Engineer: The target is a DUF2853 family protein from Bartonella: MTNDLADIKLYDPKPDEDAVRRLRRRLALVMRNKDASLVSASDKKELERVEKWTQKALGVNEKNAKSAVSKVAEMMSGDNRKSRVTFYYCVAKQLNVLDKI

The starting binder is a nanobody: QVQLVESGGGLVQPGGSLRLSCAASGRTFSGSDFRALAWFRQAPGQGLEAVATILVDTGTTYYADSVKGRFTISRDNSKNTLYLQMNSLRAEDTAVYYCAAARRGSSSISYWGQGTLVTVSS

Folding the sequences together gives this model.
């Protein structure tokens, strides 16, 4: 909660901490190792995985999910090894659906 | 190893201004090592609050709502220095202010400065 929350605060200075905690729980099974805890924004299959999760888990349509994922990938393009929690949080924030996590 | 050193803190009256500086040793802020630079603060008895961030590659900034319109994060690559311009200071801005830097390839903030005290008081 300490360092990961500080990382999210770089992009959202007053994050919804309950949403972060819920997101960590939803992603816990996926994050089995260090590489699985990170998102490569240059990997099309990883971006599609995030898009599909966003549609199903957060109730948004494909067009909006793809647009938000693309925006966050561009925002974080200088970091090929970005935290999965931070990436997913920023997508949900971009779509204004943090309450759906 | 990188060390971050803040300066510019002090006592100021409400409505006043201060400019905080953060210098890095060993590496440049504009180099390939960093993805984000930020200011955090901690008031007595409170948790660590993010104040402002600047993304190294794009120059995009984020601000806490409590400081928007009053504080400006910036950097001067020629001086290898991160700045926080603080205007219209209020008593609730009293805190120790920390410079922070996040490295590429890291999911956490990599370096913290020692802090500089800003006291806003009559």
């Amino acid at each position: 909660m300490t360092n990961d929350l500080a990382d999210i605060k770089l992009y959202d200075p007053k994050p919804d901490e309950d949403a972060v905690r819920r997101l960590r729980r939803r992603l816990a099974l996926v994050m089995r190792n260090k590489d699985a805890s990170l998102v490569s924004a240059s990997d099309k299959k990883e971006l599609e995985r995030v898009e599909k999760w966003t549609q199903k888990a957060l109730g948004v349509n494909e067009k909006n999910a793809k647009s938000a994922v693309s925006k966050v990938a561009e925002m974080m393009s200088g970091d090929n090894r970005k935290s999965r929690v931070t990436f997913y949080y920023c997508v949900a924030k971009q779509l204004n659906v943090l309450d759906k996590i | 190893q990188v060390q971050l050193v803040e300066s510019g803190g002090g006592l100021v009256q409400p409505g006043g201004s201060l400019r905080l500086s953060c210098a890095a040793s060993g590496r440049t802020f504009s180099g390939s090592d960093f993805r984000a630079l930020a200011w955090f603060r901690q008031a007595p008895g409170q948790g660590l609050e993010a104040v402002a961030t600047i993304l190294v590659d794009t120059g995009t900034t984020y601000y806490a709502d409590s400081v928007k319109g009053r504080f400006t994060i910036s950097r001067d690559n020629s001086k290898n220095t991160l700045y926080l311009q603080m205007n219209s200071l209020r008593a609730e801005d009293t805190a120790v202010y920390y410079c922070a830097a996040a490295r590429r390839g890291s999911s956490s903030i990599s370096y913290w400065g020692q802090g500089t005290l800003v006291t806003v008081s009559s």

Where do they meet?

Analyst: The nanobody covers a helical stretch of the target around Asp7, Leu10 and Tyr11, and a second region running from Met75 through Gly78 and Asp79 to Ser83. Numbering is sequential along each chain, not by an antibody scheme. All structures and binding effects here are computed, not measured, and may be mistaken.

Engineer: What happens with Thr28 to Val, Arg104 to Ser and Ser108 to Arg in the binder?

Analyst: Thr28 has no stable contact. In CDR3, Arg104 hydrogen-bonds to the backbone of target Gly78, and Ser108 rests against target Asn3. Predicted binding is reduced, and no reliable binding geometry emerges. Losing that bond or crowding position 108 could be responsible.

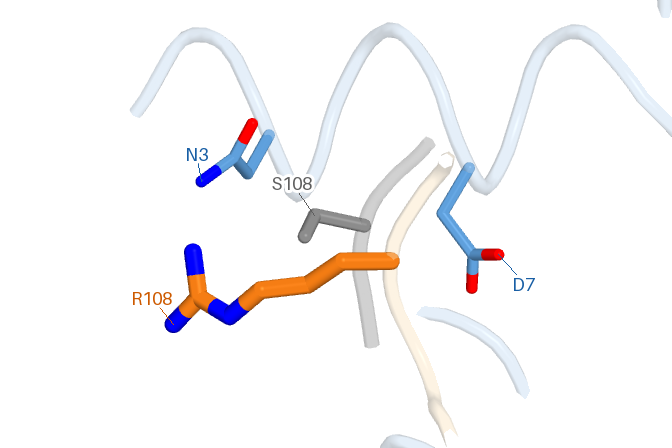
Ser108 to Arg, with the old side chain gray, the new one orange, and target Asn3 and Asp7 blue. In every panel, a dashed line is a polar contact in that particular model; only those that persist from model to model count as bonds in the text.

Engineer: How about Tyr62 to Ile with Ser107 to Thr?

Analyst: Tyr62 in CDR2 lies against target Tyr11, Pro13 and Met75, and Ser107 in CDR3 against target Ser83. This design comes out far ahead in the prediction and becomes the parent, the base for further mutations. Ile62 keeps the Tyr11 and Pro13 contacts, while Thr107 adds target Leu38. Binder Ala36 and Asp57 now meet target Leu10 and Gly78, respectively, though binder Arg35 stops packing against Asp79. A more compact residue at 62 may let the nanobody settle better, but neither mutation is tested alone.

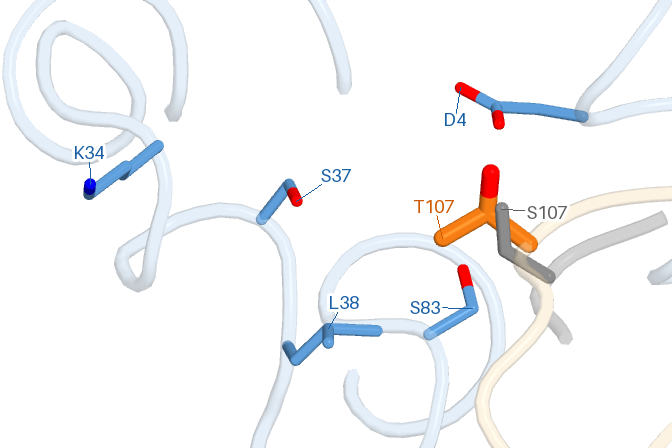
Ser107 to Thr, near target Ser37, Leu38 and Ser83.

Engineer: And Gly105 to Ala, Ser108 to Asp and Ile109 to Pro, all in CDR3?

Analyst: Gly105 grazes target Leu38, Asp79 and Arg81, Ser108 meets target Asn3, and Ile109 covers target Ala6 and Leu10. Predicted binding is essentially unchanged, so the parent stays. Pro109 keeps both contacts, Ala105 and Asp108 only skim the target, and binder Arg104 gains a backbone hydrogen bond with target Asn80. Proline's small nonpolar ring seems an adequate substitute for isoleucine.

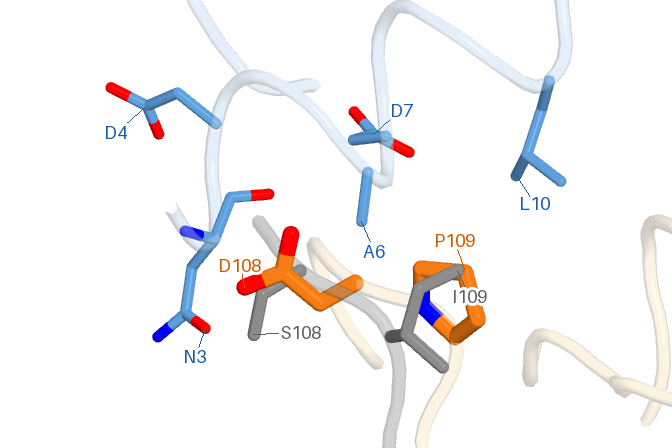
Ile109 to Pro and Ser108 to Asp, beside target Asn3, Ala6, Asp7 and Leu10.

Engineer: What do Ala38 to Leu and Thr53 to Leu do?

Analyst: Both sit at target Leu10. Ala38 in CDR1 just brushes it, while Thr53 in CDR2 presses against it and hydrogen-bonds to its backbone. The modelled interface deteriorates sharply, leaving no dependable placement. Leucine lacks the hydroxyl for that bond, and two larger side chains may overfill the space.

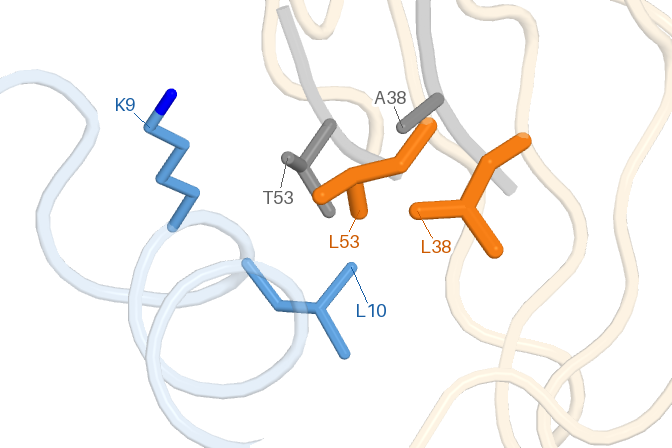
Thr53 to Leu and Ala38 to Leu, with target Lys9 and Leu10.

Engineer: What about Asp57 to Thr and Arg104 to Gln?

Analyst: Asp57 in CDR2 touches target Gly78, whose backbone also accepts the bond from Arg104. The design comes out about level in the prediction and is not kept. Thr57 holds the same contact, and Gln104 packs against Gly78 and Asp79, bonding to both backbones. Backbone oxygens accept neutral donors too, so the charge at 104 appears dispensable.

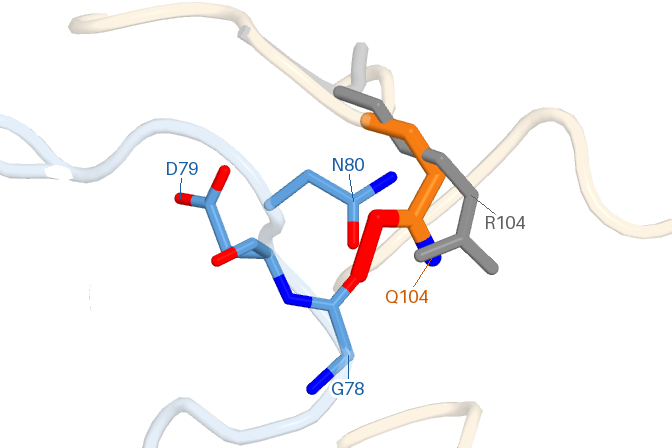
Arg104 to Gln, beside target Gly78, Asp79 and Asn80.

Engineer: And Arg35 to Gln with Ala36 to Arg, in CDR1?

Analyst: Arg35 forms a salt bridge with target Asp7 and a hydrogen bond with target Tyr11, and Ala36 sits against target Leu10. Predicted binding is greatly reduced, with no trustworthy arrangement of the pair. Glutamine cannot form a salt bridge, and an arginine one position along probably crowds Leu10 instead of restoring it.

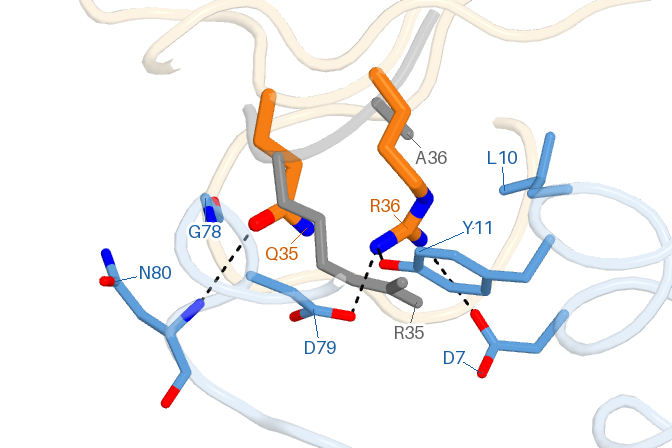
Arg35 to Gln and Ala36 to Arg, near target Asp7, Leu10, Tyr11 and Asp79.

Engineer: How do Ala36 to Trp, Ile62 to Thr and Arg104 to Glu fare?

Analyst: On the target, Ala36 touches Leu10, Ile62 touches Tyr11 and Pro13, and Arg104 bonds to Gly78. The design falls far behind in the prediction, and its placement is uncertain. Each mutation is suspect: tryptophan is bulky, threonine offers less nonpolar surface, and glutamate cannot donate the hydrogen bond.

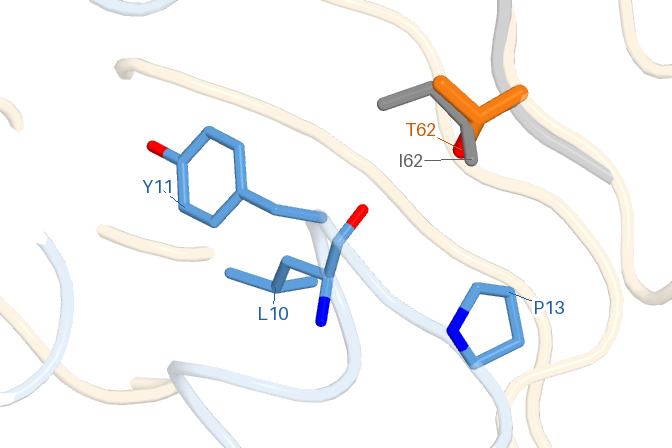
Ile62 to Thr, overlaid on the parent's pose with target Leu10, Tyr11 and Pro13.

Engineer: What of Leu55 to Tyr, Asp57 to Asn and Ile62 to Thr, in CDR2?

Analyst: Leu55 and Ile62 both contact target Tyr11, Ile62 also reaches Pro13, and Asp57 meets target Gly78. The modelled interface deteriorates badly. Tyr55 and Asn57 gain hydrogen bonds to the target backbone at Leu10 and Gly78, but Thr62 loses both packing partners. The bonds from binder Arg35 to Tyr11 and binder Thr53 to Leu10 also disappear. The new bonds apparently fail to repay those losses.

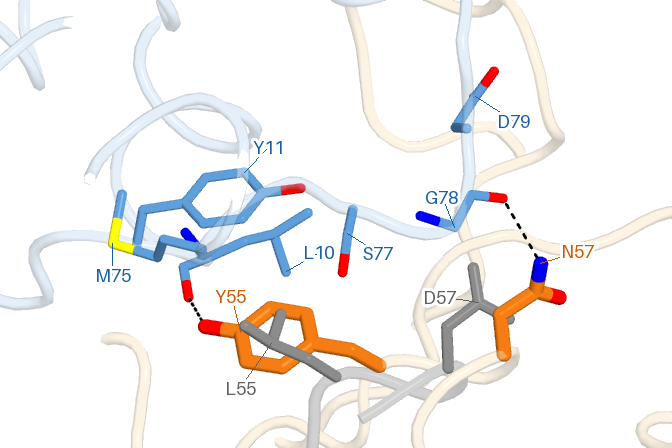
Asp57 to Asn and Leu55 to Tyr, with target Leu10, Tyr11, Met75 and Gly78.

Engineer: And Arg35 to Met plus Ile109 to Phe?

Analyst: Arg35 holds target Asp7 and Tyr11, while Ile109 lies on target Ala6 and Leu10. Predicted binding is much reduced, and no convincing complex emerges. Methionine is long but uncharged, so the missing salt bridge is a likely cause. Phenylalanine may also be too large against the helix.

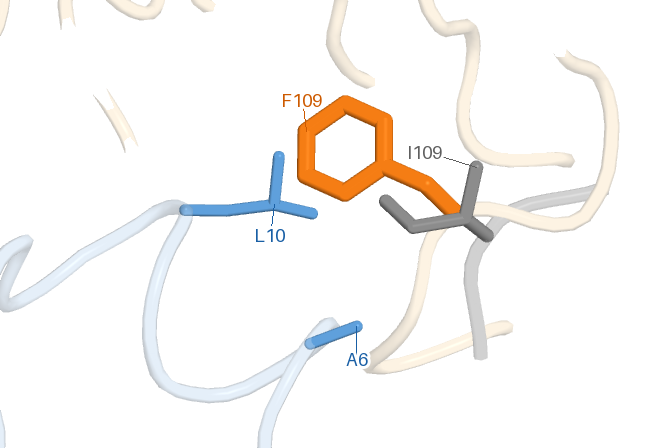
Ile109 to Phe, overlaid on the parent's pose with target Ala6 and Leu10.

Engineer: What follows from Arg35 to Phe, Ile62 to Val and Ile109 to Glu?

Analyst: Arg35 bonds to target Asp7 and Tyr11, and the two isoleucines together cover target Ala6, Leu10, Tyr11 and Pro13. This one ends up far behind in the prediction, without a reliable pose. Besides removing the salt bridge, it brings a negative charge to a nonpolar patch, which is probably costly.

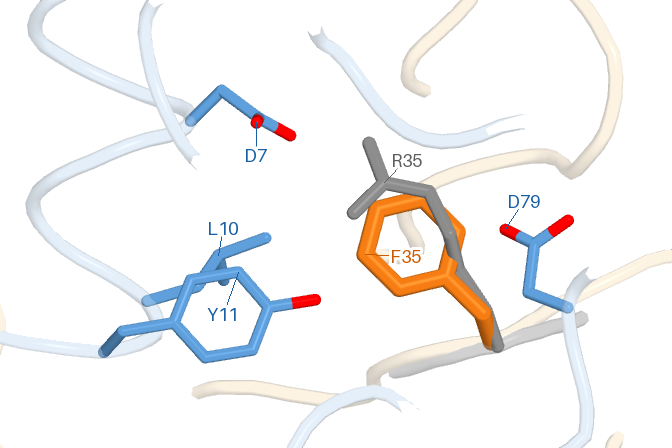
Arg35 to Phe, overlaid on the parent's pose with target Asp7, Tyr11 and Asp79.

Engineer: How about Ala38 to Glu and Thr53 to Ser?

Analyst: Ala38 lightly contacts target Leu10, and Thr53 both packs against it and bonds to its backbone. The modelled interface deteriorates severely, and the new contacts cannot be trusted. Serine retains a hydroxyl, so burying glutamate beside Leu10 may be the larger problem, though threonine's methyl group could matter too.

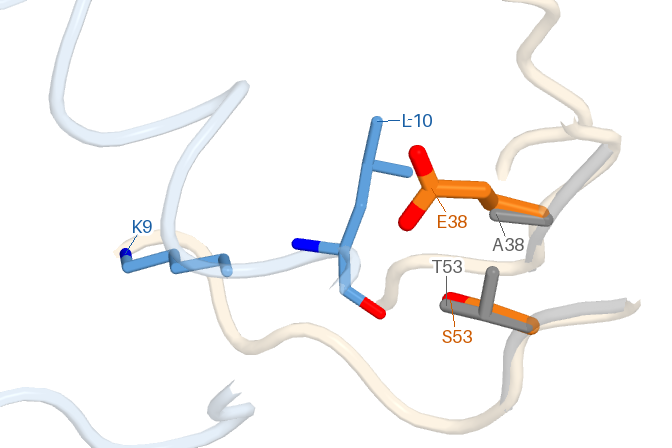
Thr53 to Ser and Ala38 to Glu, overlaid on the parent's pose with target Lys9 and Leu10.

Engineer: And Arg104 to Tyr with Ile109 to Tyr?

Analyst: Arg104 bonds to target Gly78, and Ile109 meets target Ala6 and Leu10. Predicted binding is sharply reduced, with the docking unresolved. Both designs with an aromatic residue at 109 fare poorly while proline is tolerated, which suggests limited room, although each carries other mutations.

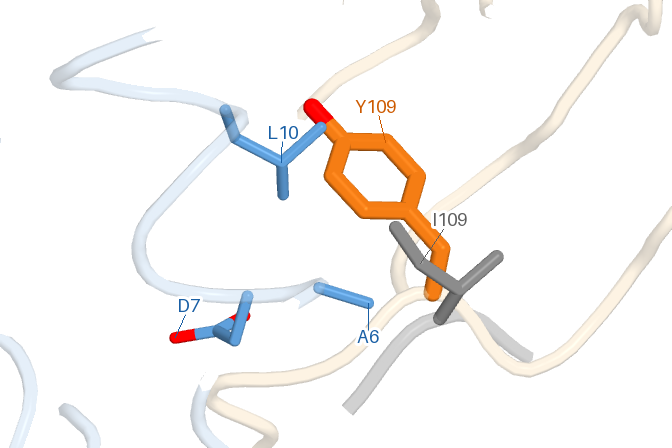
Ile109 to Tyr, overlaid on the parent's pose with target Ala6, Asp7 and Leu10.

Engineer: What about Thr53 to Tyr, Leu55 to Ile and Gly105 to Ile?

Analyst: Thr53 engages target Leu10, Leu55 touches target Tyr11, and Gly105 skims target Leu38, Asp79 and Arg81. The prediction puts this design far behind and gives it no clear orientation. Added bulk at 53 or 105 plausibly holds the surfaces apart.

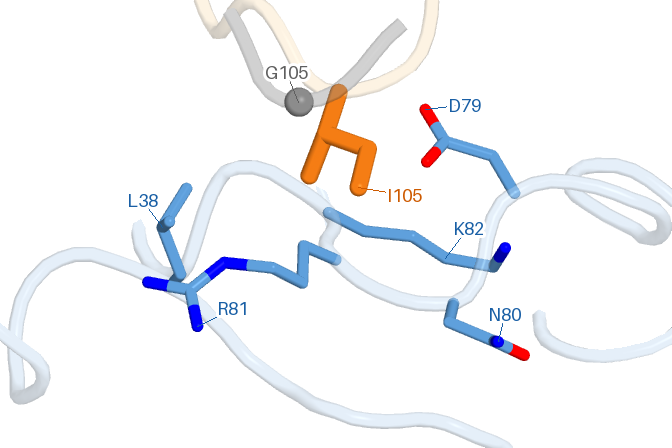
Gly105 to Ile, overlaid on the parent's pose with target Leu38, Asp79 and Arg81.

Engineer: And Thr53 to Trp, Gly105 to Leu and Thr107 to Lys?

Analyst: Thr53 bonds to target Leu10, Gly105 lies close to target Asp79, and Thr107 rests on target Leu38 and Ser83. Predicted binding is heavily reduced, again with no credible pose. Positions 53 and 105 are once more enlarged together, so crowding is a reasonable guess, but the lysine's effect cannot be separated out.

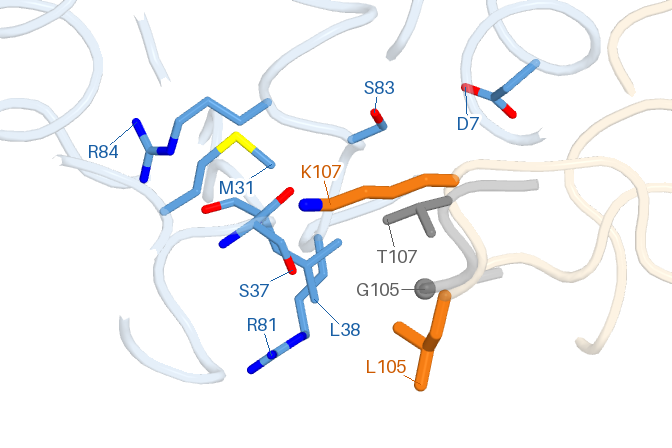
Thr107 to Lys and Gly105 to Leu, overlaid on the parent's pose with target Leu38, Arg81 and Ser83.

Engineer: What happens with Asp57 to Gly, Thr60 to Ile and Thr107 to Ser?

Analyst: Asp57 touches target Gly78, Thr60 in CDR2 has no consistent partner, and Thr107 meets target Leu38 and Ser83. The modelled interface improves, making this the new parent. Ile60 packs against target Met75, Gly57 grazes target Ser77, and Ser107 keeps only Ser83. Binder Arg35 regains its packing against target Asp79. The nonpolar pairing with Met75 is a plausible contributor, and the return to serine suggests Thr107 was not essential to the earlier gain.

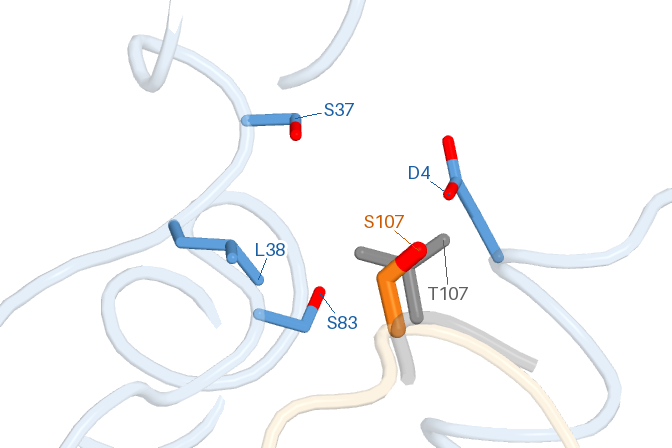
Thr107 to Ser, near target Ser37, Leu38 and Ser83.

Engineer: From that parent, what do Arg35 to Tyr and Ala38 to Val do?

Analyst: Arg35 now forms salt bridges with target Asp7 and Asp79 and bonds to Tyr11, while Ala38 brushes target Leu10. The design comes out far behind in the prediction. Tyr35 hydrogen-bonds to Asp7 and touches Leu10, Gly78 and Asp79, and Val38 gains nothing. Framework residues Phe40 and Leu48 lose packing against the target. A neutral ring seems a poor replacement for a positive charge between two aspartates.

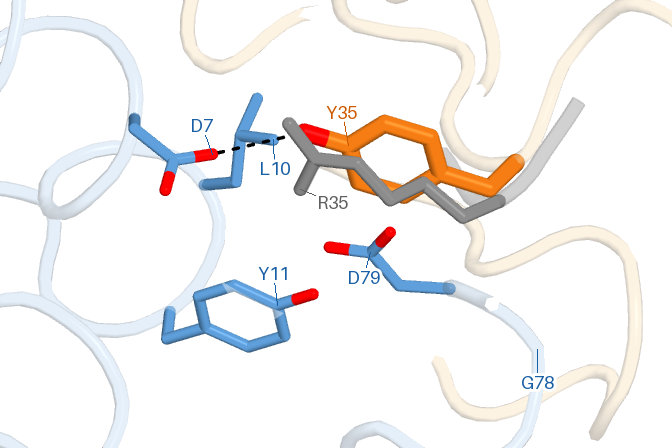
Arg35 to Tyr, with target Asp7, Leu10, Tyr11 and Asp79.

Engineer: How about Arg35 to Ser, Thr58 to Ile and Ser108 to Lys?

Analyst: Arg35 links those aspartates, Thr58 in CDR2 touches target Met75, and Ser108 touches target Asn3. Predicted binding is greatly reduced. Ser35 meets only target Gly78, Ile58 keeps Met75, and Lys108 lies against target Asp7. Binder Ile109 gains a backbone bond to Asp7, but Ile60 loses Met75 and Arg104 its bond to Gly78. The lost salt bridges are the likeliest cause, since every design replacing Arg35 falls far behind.

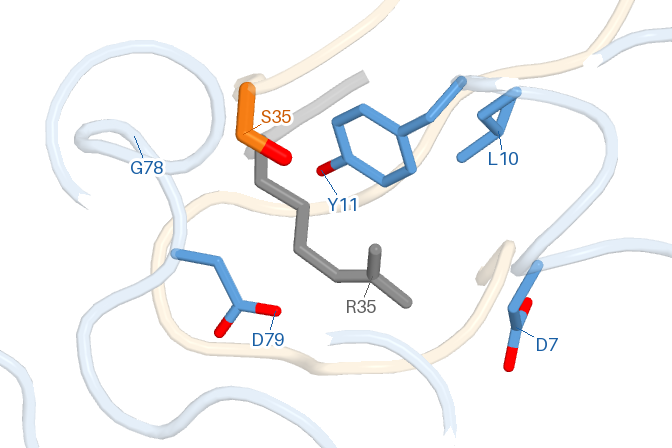
Arg35 to Ser, with target Asp7, Tyr11, Gly78 and Asp79.

Engineer: And Ile60 to Glu with Arg104 to Ser?

Analyst: Ile60 rests on target Met75, while Arg104 bonds to target Gly78 and lies along it and Asp79. The modelled interface deteriorates. Glu60 hardly reaches Met75, and Ser104 keeps the hydrogen bond but loses the packing. Thinner contact at either position could explain it.

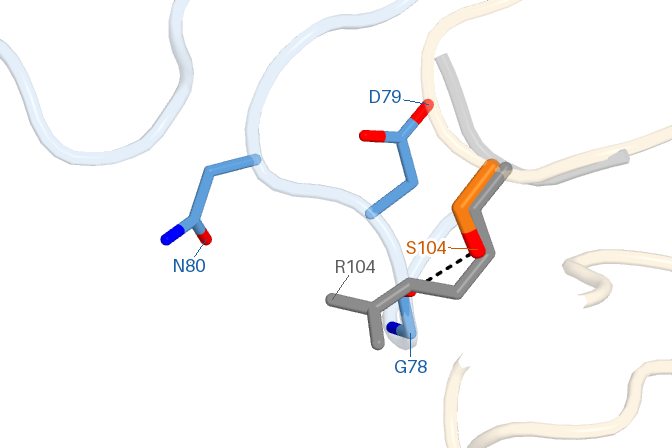
Arg104 to Ser, beside target Gly78, Asp79 and Asn80.

Engineer: Which design is best overall?

Analyst: The one carrying Asp57 to Gly, Thr60 to Ile and Tyr62 to Ile, with position 107 back at serine. It comes out far ahead of the start in the prediction, with moderate confidence in its interface. Its sequence is: QVQLVESGGGLVQPGGSLRLSCAASGRTFSGSDFRALAWFRQAPGQGLEAVATILVGTGITIYADSVKGRFTISRDNSKNTLYLQMNSLRAEDTAVYYCAAARRGSSSISYWGQGTLVTVSS

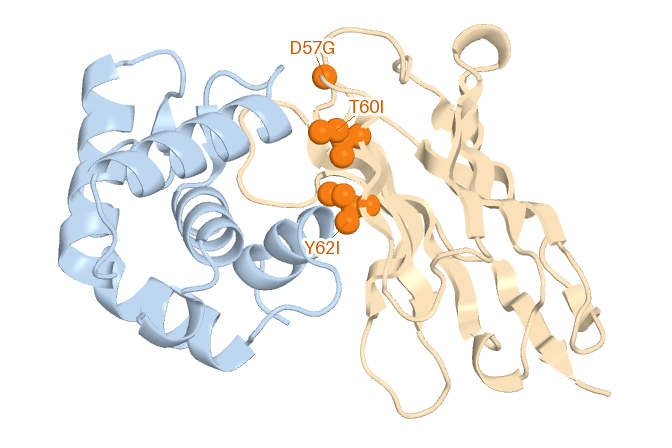
The whole final complex, with the target pale blue, the binder pale orange and the side chains that differ from the start as orange spheres.

Engineer: So what does this target want from a binder?

Analyst: The mutations come in groups, so preferences at single positions are inferences. The predictions favor arginine at binder position 35, joining target Asp7, Asp79 and Tyr11. Around target Leu10, they favor small residues at 36 and 38, threonine at 53 for its backbone bond, and a compact nonpolar residue at 109. Binder Leu55, Ile60 and Ile62 suit the nonpolar surface of target Tyr11, Pro13 and Met75, while the framework supports the region around target Lys9. At 104, a long hydrogen-bond donor such as arginine or glutamine suits the target's Gly78 loop. The predictions argue against losing the charge at 35, adding bulk around Leu10 or much bulk at 105, and placing polar or acidic side chains at 60, 62 or 109.